# A nanobody against a bacterial Aha1-like domain

The target is a bacterial protein containing an Activator of Hsp90 ATPase homologue 1/2-like C-terminal domain. The site is made mostly of loops, with some strand residues and a little helix.

Target sequence: MMSNSHAIHAEPLRLTRELKAPRQLVFEAWTQPEHLQNWMFPKQGFACEYVSVDIRAGGSSLHKMTTPSGYEMWLLTQYEVVSPPDRLVFRQYSSNTAGEIVPNTQISNWPPEIRATVTLEEVGDKTKLAFIWEPINPTAEEAEAFEAARDQHGQGWGGGLNQLELYLGNVSKQ

Starting nanobody: DVQLVESGGGLVQPGGSLRLSCAASESFFRRFGMAWYRQGPGEQRELVAVIDLNGETNYADSVKGRFTISRDNAKNMVYLLMSNLRPEDTAVYYCNRLLFEPWGQGTQVTVSS

Modelled complex:
Amino acid sequence: MMSNSHAIHAEPLRLTRELKAPRQLVFEAWTQPEHLQNWMFPKQGFACEYVSVDIRAGGSSLHKMTTPSGYEMWLLTQYEVVSPPDRLVFRQYSSNTAGEIVPNTQISNWPPEIRATVTLEEVGDKTKLAFIWEPINPTAEEAEAFEAARDQHGQGWGGGLNQLELYLGNVSKQ
Amino acid sequence: DVQLVESGGGLVQPGGSLRLSCAASESFFRRFGMAWYRQGPGEQRELVAVIDLNGETNYADSVKGRFTISRDNAKNMVYLLMSNLRPEDTAVYYCNRLLFEPWGQGTQVTVSS
């Protein structure tokens, strides 16, 4: 068993949530644009719009996130695994409006390619969500930028998961 | 150790102009796109202007055409040039990067009628 001892490693962002919703609904919230547009942003006042959508293994989507002041941030997503009801793996990139990969315009040396892994476990009538977010093959500078920002700037995904929790509360109420 | 120091605020009459300045450490400044925010009395802090690492700018509708954000990479400074000021522009102004919670002291701008 040979490992690449020269690989650059950055410690991943790891988040967990216990969501008061059935696992199938949580999975749909991650894989349907009509759901995604209601929660895929870090805070109230942001907007999200999916411009193109193909959420399947090997597919991609292009969306924009718009701040309350109208500043747009574009993201390309490429899906590795879309396995209902419990597993989603994708890579995300900063993008221009045409879906071309570009350097992040807000953070210098930000890793160009970051993998997200979403795992859902059924726990009674609730769902345990585990989220892992880590750069793919970063340079040393990119790994340092990611780790320096991970806990503080992971507020974007922490905020996003809070929005998901709020959204699911509205959708799944009895 | 990040320190953001805003300056250039003051009392100005409606229709007047001010230039706000923001000093940041070299490492903070070179690492991030920058923004100006403001917080009026009893209000939540709002994003006013953004300048990204490529120098592209964006403005809240309430200040478009009146405010200009710029950056001076040689001096590690960000500026907000405010013209045609109105009483509703009265606020404490802060600089920071997008989505970052620690704030400096800000600089007070008061537009008195």

Numbering is sequential along each chain, not by an antibody scheme. The nanobody's CDR1 and CDR2 meet the target's Thr105–Ser108 loop, CDR2 also covers target Tyr71, and CDR3 reaches target Lys43, Phe46 and Gln152.

All structures and binding effects here are computed predictions rather than measurements. Each mutant carries one nanobody edit and is compared with the reference, the best design so far.

## CDR1 and CDR3 aromatics

Phe32Leu replaces a ring that rests on target Ile107. Predicted binding is essentially unchanged, and the reference stays. Leucine only grazes target Gln106 and Ile107, but the pose shifts, adding hydrogen bonds from binder Asp52 to target Tyr71 and from binder Asn58 to the target Ser69 backbone. These may offset the lost packing.

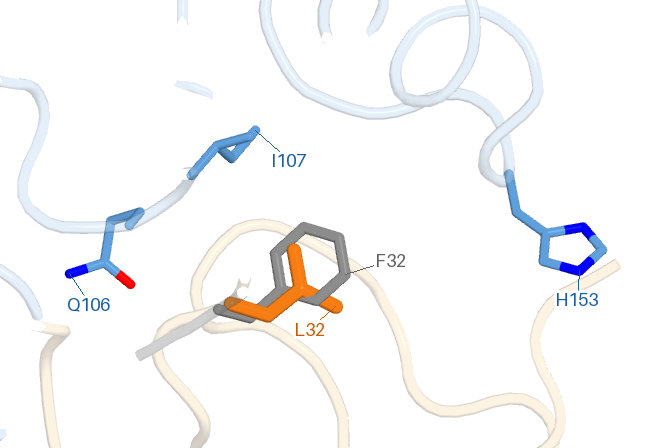
Phe32Leu beside target Gln106 and Ile107, with the old side chain gray, the new one orange and target residues blue. Throughout, dashed lines are the polar contacts of just the one model drawn; a bond that most other predictions lack is treated as absent in the text.

Phe100Arg puts a positive charge where a CDR3 ring lies against target Gln152. Predicted binding is greatly reduced. No reliable pose emerges, so I can only infer that this spot prefers a nonpolar surface to a charge that is costly to desolvate.

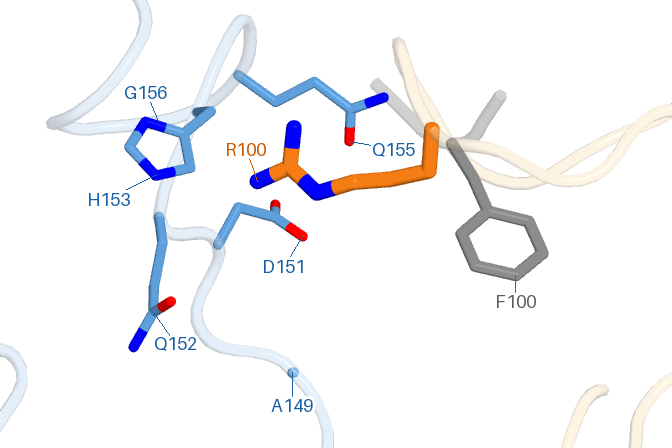
Phe100Arg with target Ala149, Gln152, His153 and Gln155.

## Around the Thr105–Ser108 loop

Binder Leu53 lies along target Thr105 through Ser108 and makes a main-chain hydrogen bond with Thr105. Leu53Asn is predicted to be very harmful, and the model cannot place the mutant with confidence. Asparagine is similar in size, but its polar amide is probably a poor substitute for a hydrocarbon cover.

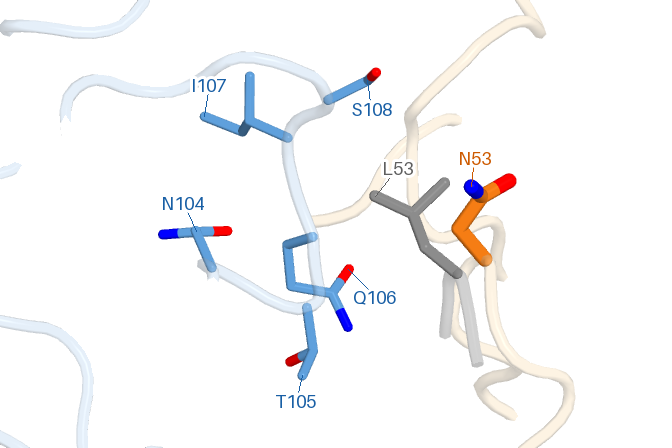
Leu53Asn laid onto the earlier pose, with target Asn104 through Ser108.

Leu98Thr shortens a CDR3 side chain that touches both target Tyr71 and Gln106. This mutant is inferior by the score, and its pose is uncertain. The smaller, more polar threonine likely cannot span the two residues.

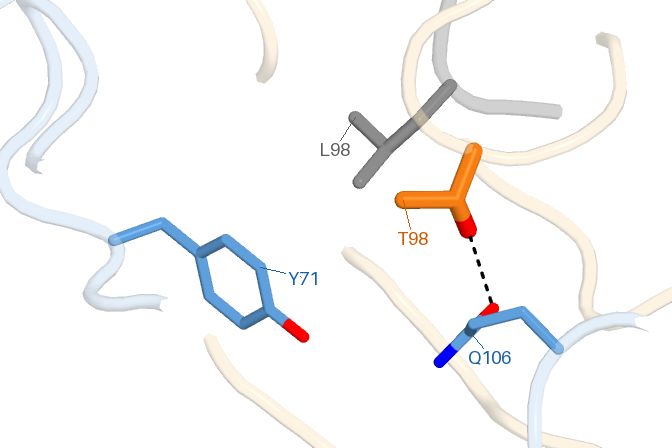
Leu98Thr with target Tyr71 and Gln106.

Asp52Thr removes a CDR2 carboxylate that sits against target Thr105. Predicted binding drops sharply, again with no dependable pose. The starting contact does not explain so large an effect; aspartate may help shape CDR2, or threonine's branch may crowd it.

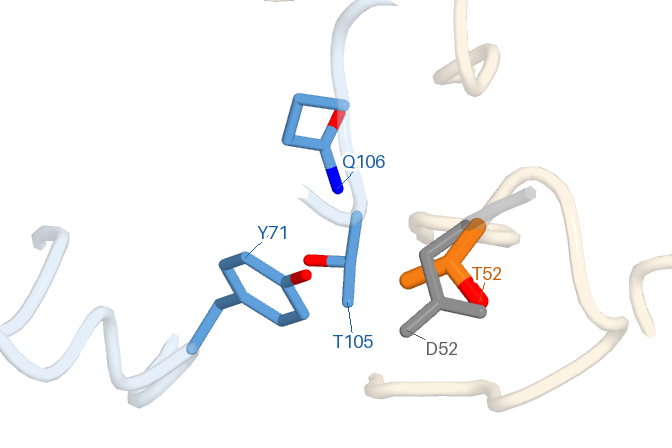
Asp52Thr laid onto the earlier pose, with target Tyr71, Thr105 and Gln106.

Leu53Gly removes the side chain that covers the target loop. The edit is predicted to be harmful, though less so than asparagine. The main-chain bond to Thr105 survives, but the packing goes and the nanobody shifts. Binder Arg31 and Phe32 pick up target Glu144, Ala145 and Ala149, while Val50 and Asn58 leave target Tyr71, and Leu98 leaves Gln106. Both substitutions suggest that leucine's nonpolar bulk holds the pose, and an ill-suited polar group may cost more than a gap.

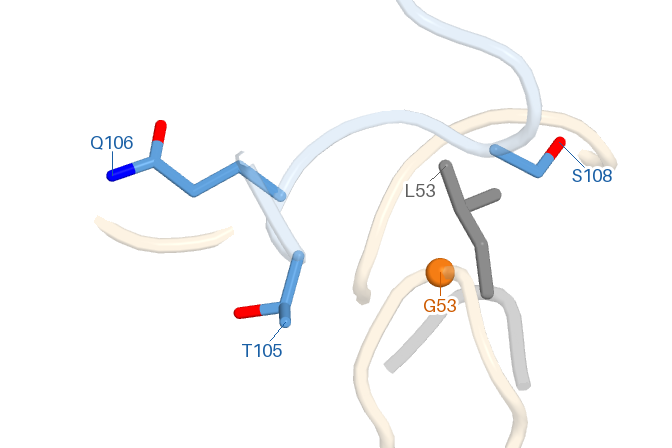
Leu53Gly with target Thr105, Gln106 and Ser108, the old binder laid onto the new pose.

Gly33Ala adds a methyl to a CDR1 residue whose backbone hydrogen-bonds to that of target Gln106. Predicted binding is improved, and this becomes the reference. Alanine keeps the bond and now packs on Gln106, which binder Leu98 no longer contacts. The methyl probably fills a small space and may also stiffen the backbone.

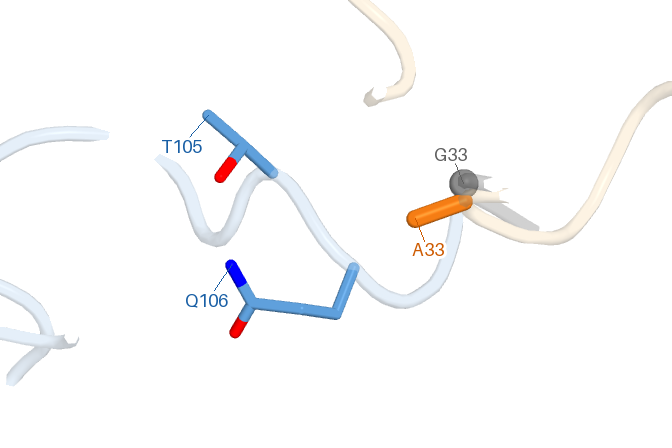
Gly33Ala with target Thr105 and Gln106.

## CDR2 at Ser69 and Tyr71

Binder Val50 leans on target Tyr71. Replacing it, in Val50Pro, gives a mutant far inferior by the score. Proline still touches Tyr71, but binder Asn58 loses the hydrogen bond it makes to that residue's backbone in the current reference. Proline lacks an amide hydrogen and likely distorts the strand supporting CDR2.

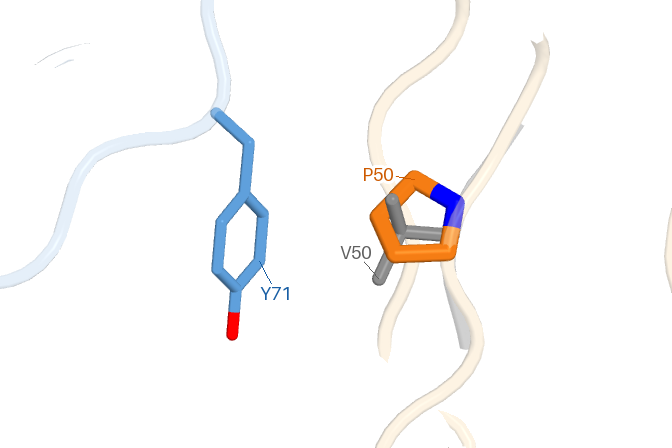
Val50Pro with target Tyr71.

Asn58Ser shortens that same asparagine, which also packs on target Tyr71. The edit is predicted to be helpful and is carried forward. Serine stays against Tyr71 and hydrogen-bonds to both the backbone and side chain of target Ser69, while binder Tyr59 gains a main-chain bond to Ser69. A smaller polar residue seems to let the two backbones approach.

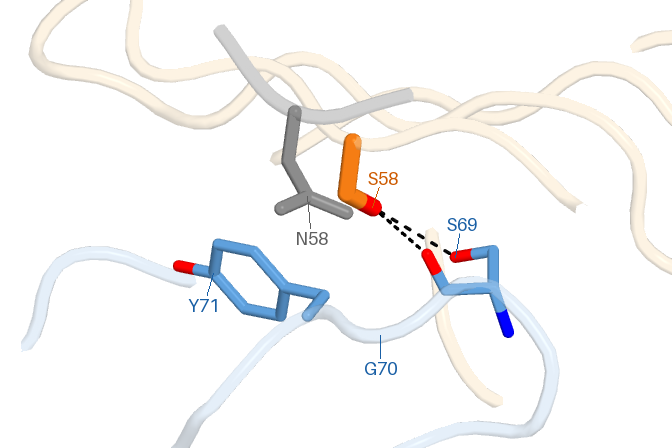
Asn58Ser with target Ser69, Gly70 and Tyr71.

## CDR3 at Phe46 and Gln152

Leu99Phe enlarges a residue that now contacts target Phe46 and Met73. Predicted binding is about the same, so leucine stays. The ring keeps both partners and reaches target Thr67, suggesting that this largely nonpolar patch has spare room but does not reward filling it.

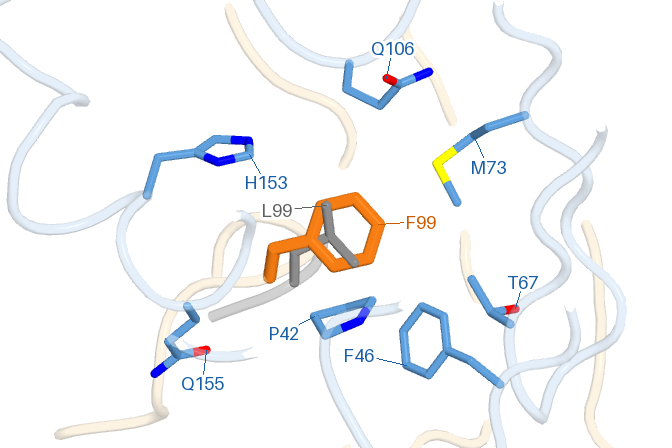
Leu99Phe with target Phe46, Thr67 and Met73.

Phe100Met exchanges the ring, here against target Gln152 and Gln155, for a flexible chain. The mutant is superior by the score and becomes the reference. Methionine keeps Gln152 and trades Gln155 for His153. It may mould to this surface better than a rigid ring, without the charge that arginine brought.

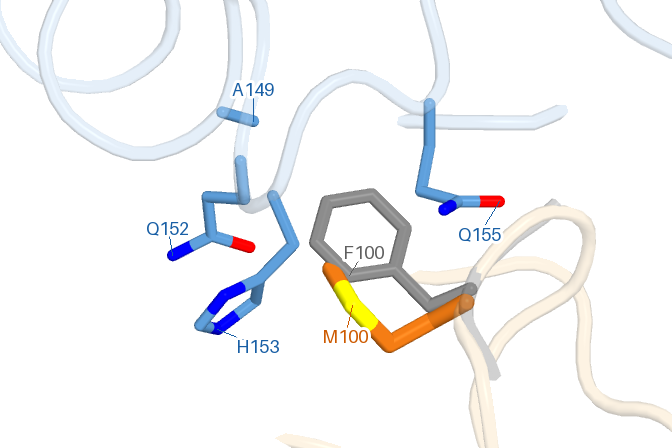
Phe100Met with target Gln152, His153 and Gln155.

## The rim of CDR1 and CDR2

Asn54Asp charges a residue that only brushes target Thr105. It is predicted to be harmless, but offers no gain and is not kept. Aspartate remains marginal, which probably explains the tolerance, although binder Asp52 gains a hydrogen bond to Thr105.

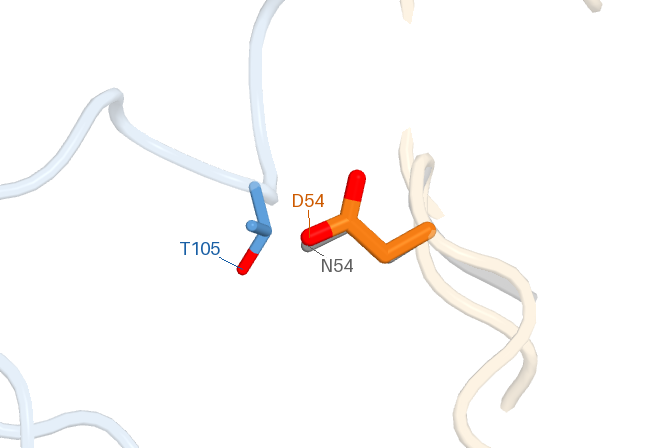
Asn54Asp with target Thr105.

Phe29Val trims a CDR1 residue with no consistent target contact. Predicted binding is improved, and the reference takes the edit. Valine makes no regular contact either, so the interface does not explain the gain; an effect on CDR1 conformation is possible.

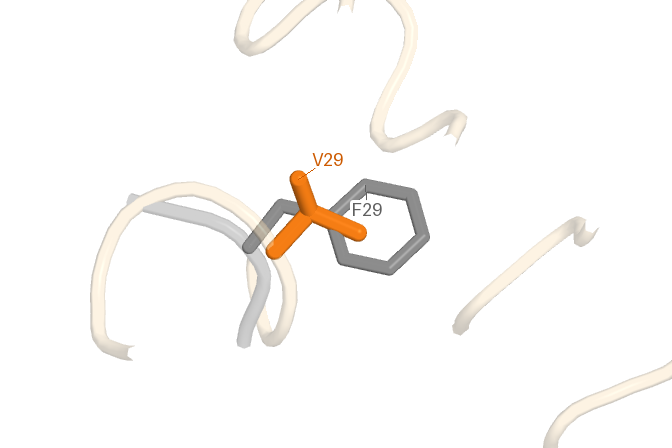
Phe29Val, with no target residue near enough to draw.

## The strands flanking CDR2

In the reference, binder Ser58 packs on target Ser69 and Tyr71 and hydrogen-bonds to both backbones and the Ser69 side chain. With Ser58Leu, predicted binding is severely reduced. Leucine touches target Gly70 and Tyr71 but makes none of those bonds. Binder Tyr59 loses its bond to Ser69 and Leu47 comes off target Thr67, although Leu99 gains target Met73. Taken with asparagine, this suggests that the position needs a small polar group.

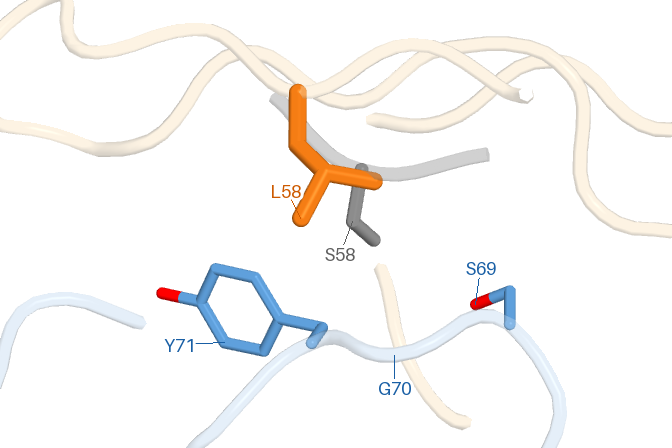
Ser58Leu with target Ser69, Gly70 and Tyr71.

Tyr59Met alters the neighbor, which bonds to target Ser69 through its main chain. Predicted binding is effectively unchanged, and tyrosine is retained. Methionine makes only a glancing contact with Ser69, so neither the ring nor that bond appears essential.

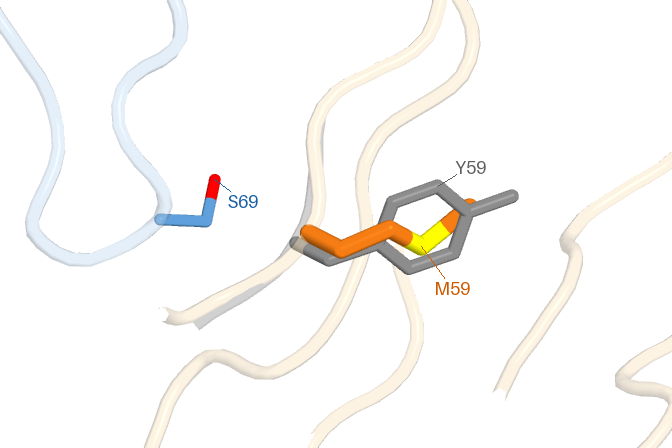
Tyr59Met with target Ser69.

Val50Tyr places a large ring where valine meets target Tyr71. It is predicted to be strongly harmful. The new tyrosine contacts Tyr71, but binder Asp52 loses the hydrogen bond and packing it now has there, and Leu47 loses target Thr67. As with proline, the local contact survives while neighboring ones fail, so valine's compact shape probably keeps this face in register.

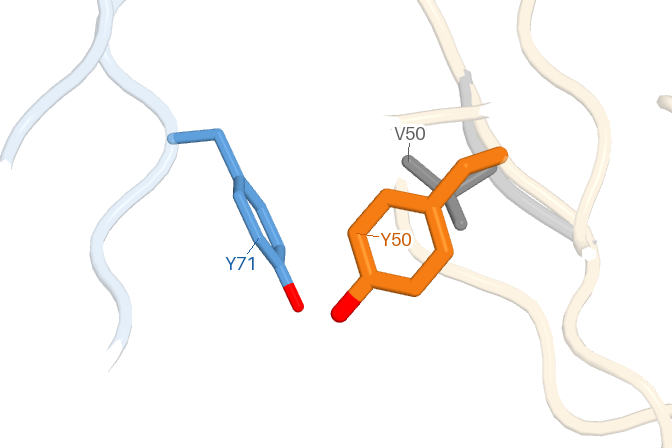
Val50Tyr with target Tyr71, the old binder laid onto the new pose.

## CDR3 at Phe46

Leu99Tyr introduces a phenol where leucine, in this reference, rests on target Phe46. The mutant is inferior by the score and is dropped. Tyrosine contacts target Phe46, Thr67 and Met73, just as the tolerated phenylalanine did. The hydroxyl is the likely culprit, perhaps buried without a partner, though the two were tested on different references.

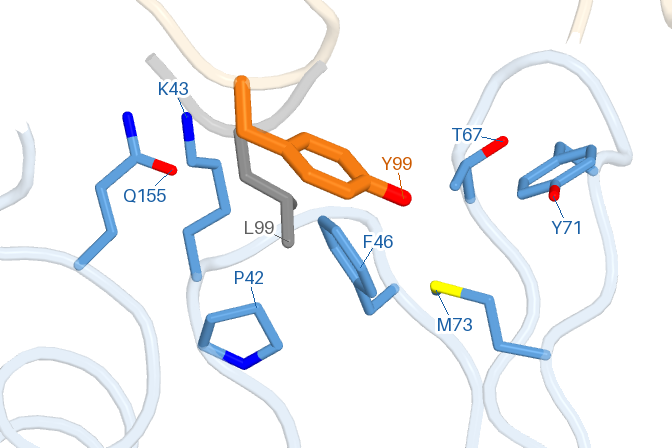
Leu99Tyr with target Phe46, Thr67 and Met73.

## What this target wants

The best design is Phe29Val + Gly33Ala + Asn58Ser + Phe100Met. It is far superior to the start by the score, and its interface is predicted with confidence.

Final nanobody: DVQLVESGGGLVQPGGSLRLSCAASESFVRRFAMAWYRQGPGEQRELVAVIDLNGETSYADSVKGRFTISRDNAKNMVYLLMSNLRPEDTAVYYCNRLLMEPWGQGTQVTVSS

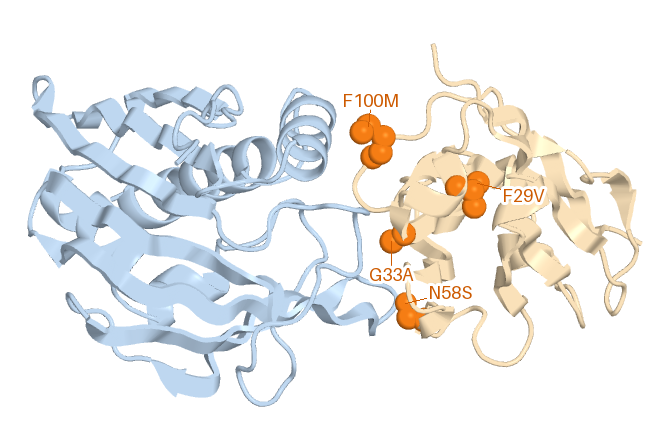
The final complex, with the target pale blue, the binder pale orange and the changed side chains as orange spheres.

The predictions favor main-chain pairing from binder positions 31, 33 and 53 to the target's Thr105–Ser108 loop, backed by alanine at 33 and leucine at 53. Around target Ser69 and Tyr71, they favor compact valine at binder position 50, aspartate at 52, a small hydrogen-bonding serine at 58 and leucine at 98.

In CDR3, they favor leucine or phenylalanine at 99 against target Phe46, and flexible, uncharged methionine at 100 against target Gln152. Binder Glu101 forms a salt bridge with target Lys43, but its contribution is untested. Binder positions 32, 54 and 59 each tolerate the substitution tried, and valine is preferred at 29 for reasons that remain unclear.

The changes to avoid, by these predictions, are polar or charged groups at the nonpolar contacts made by binder positions 53, 98, 99 and 100, glycine at 53, proline or a large ring at 50, threonine at 52, and hydrophobic bulk at 58.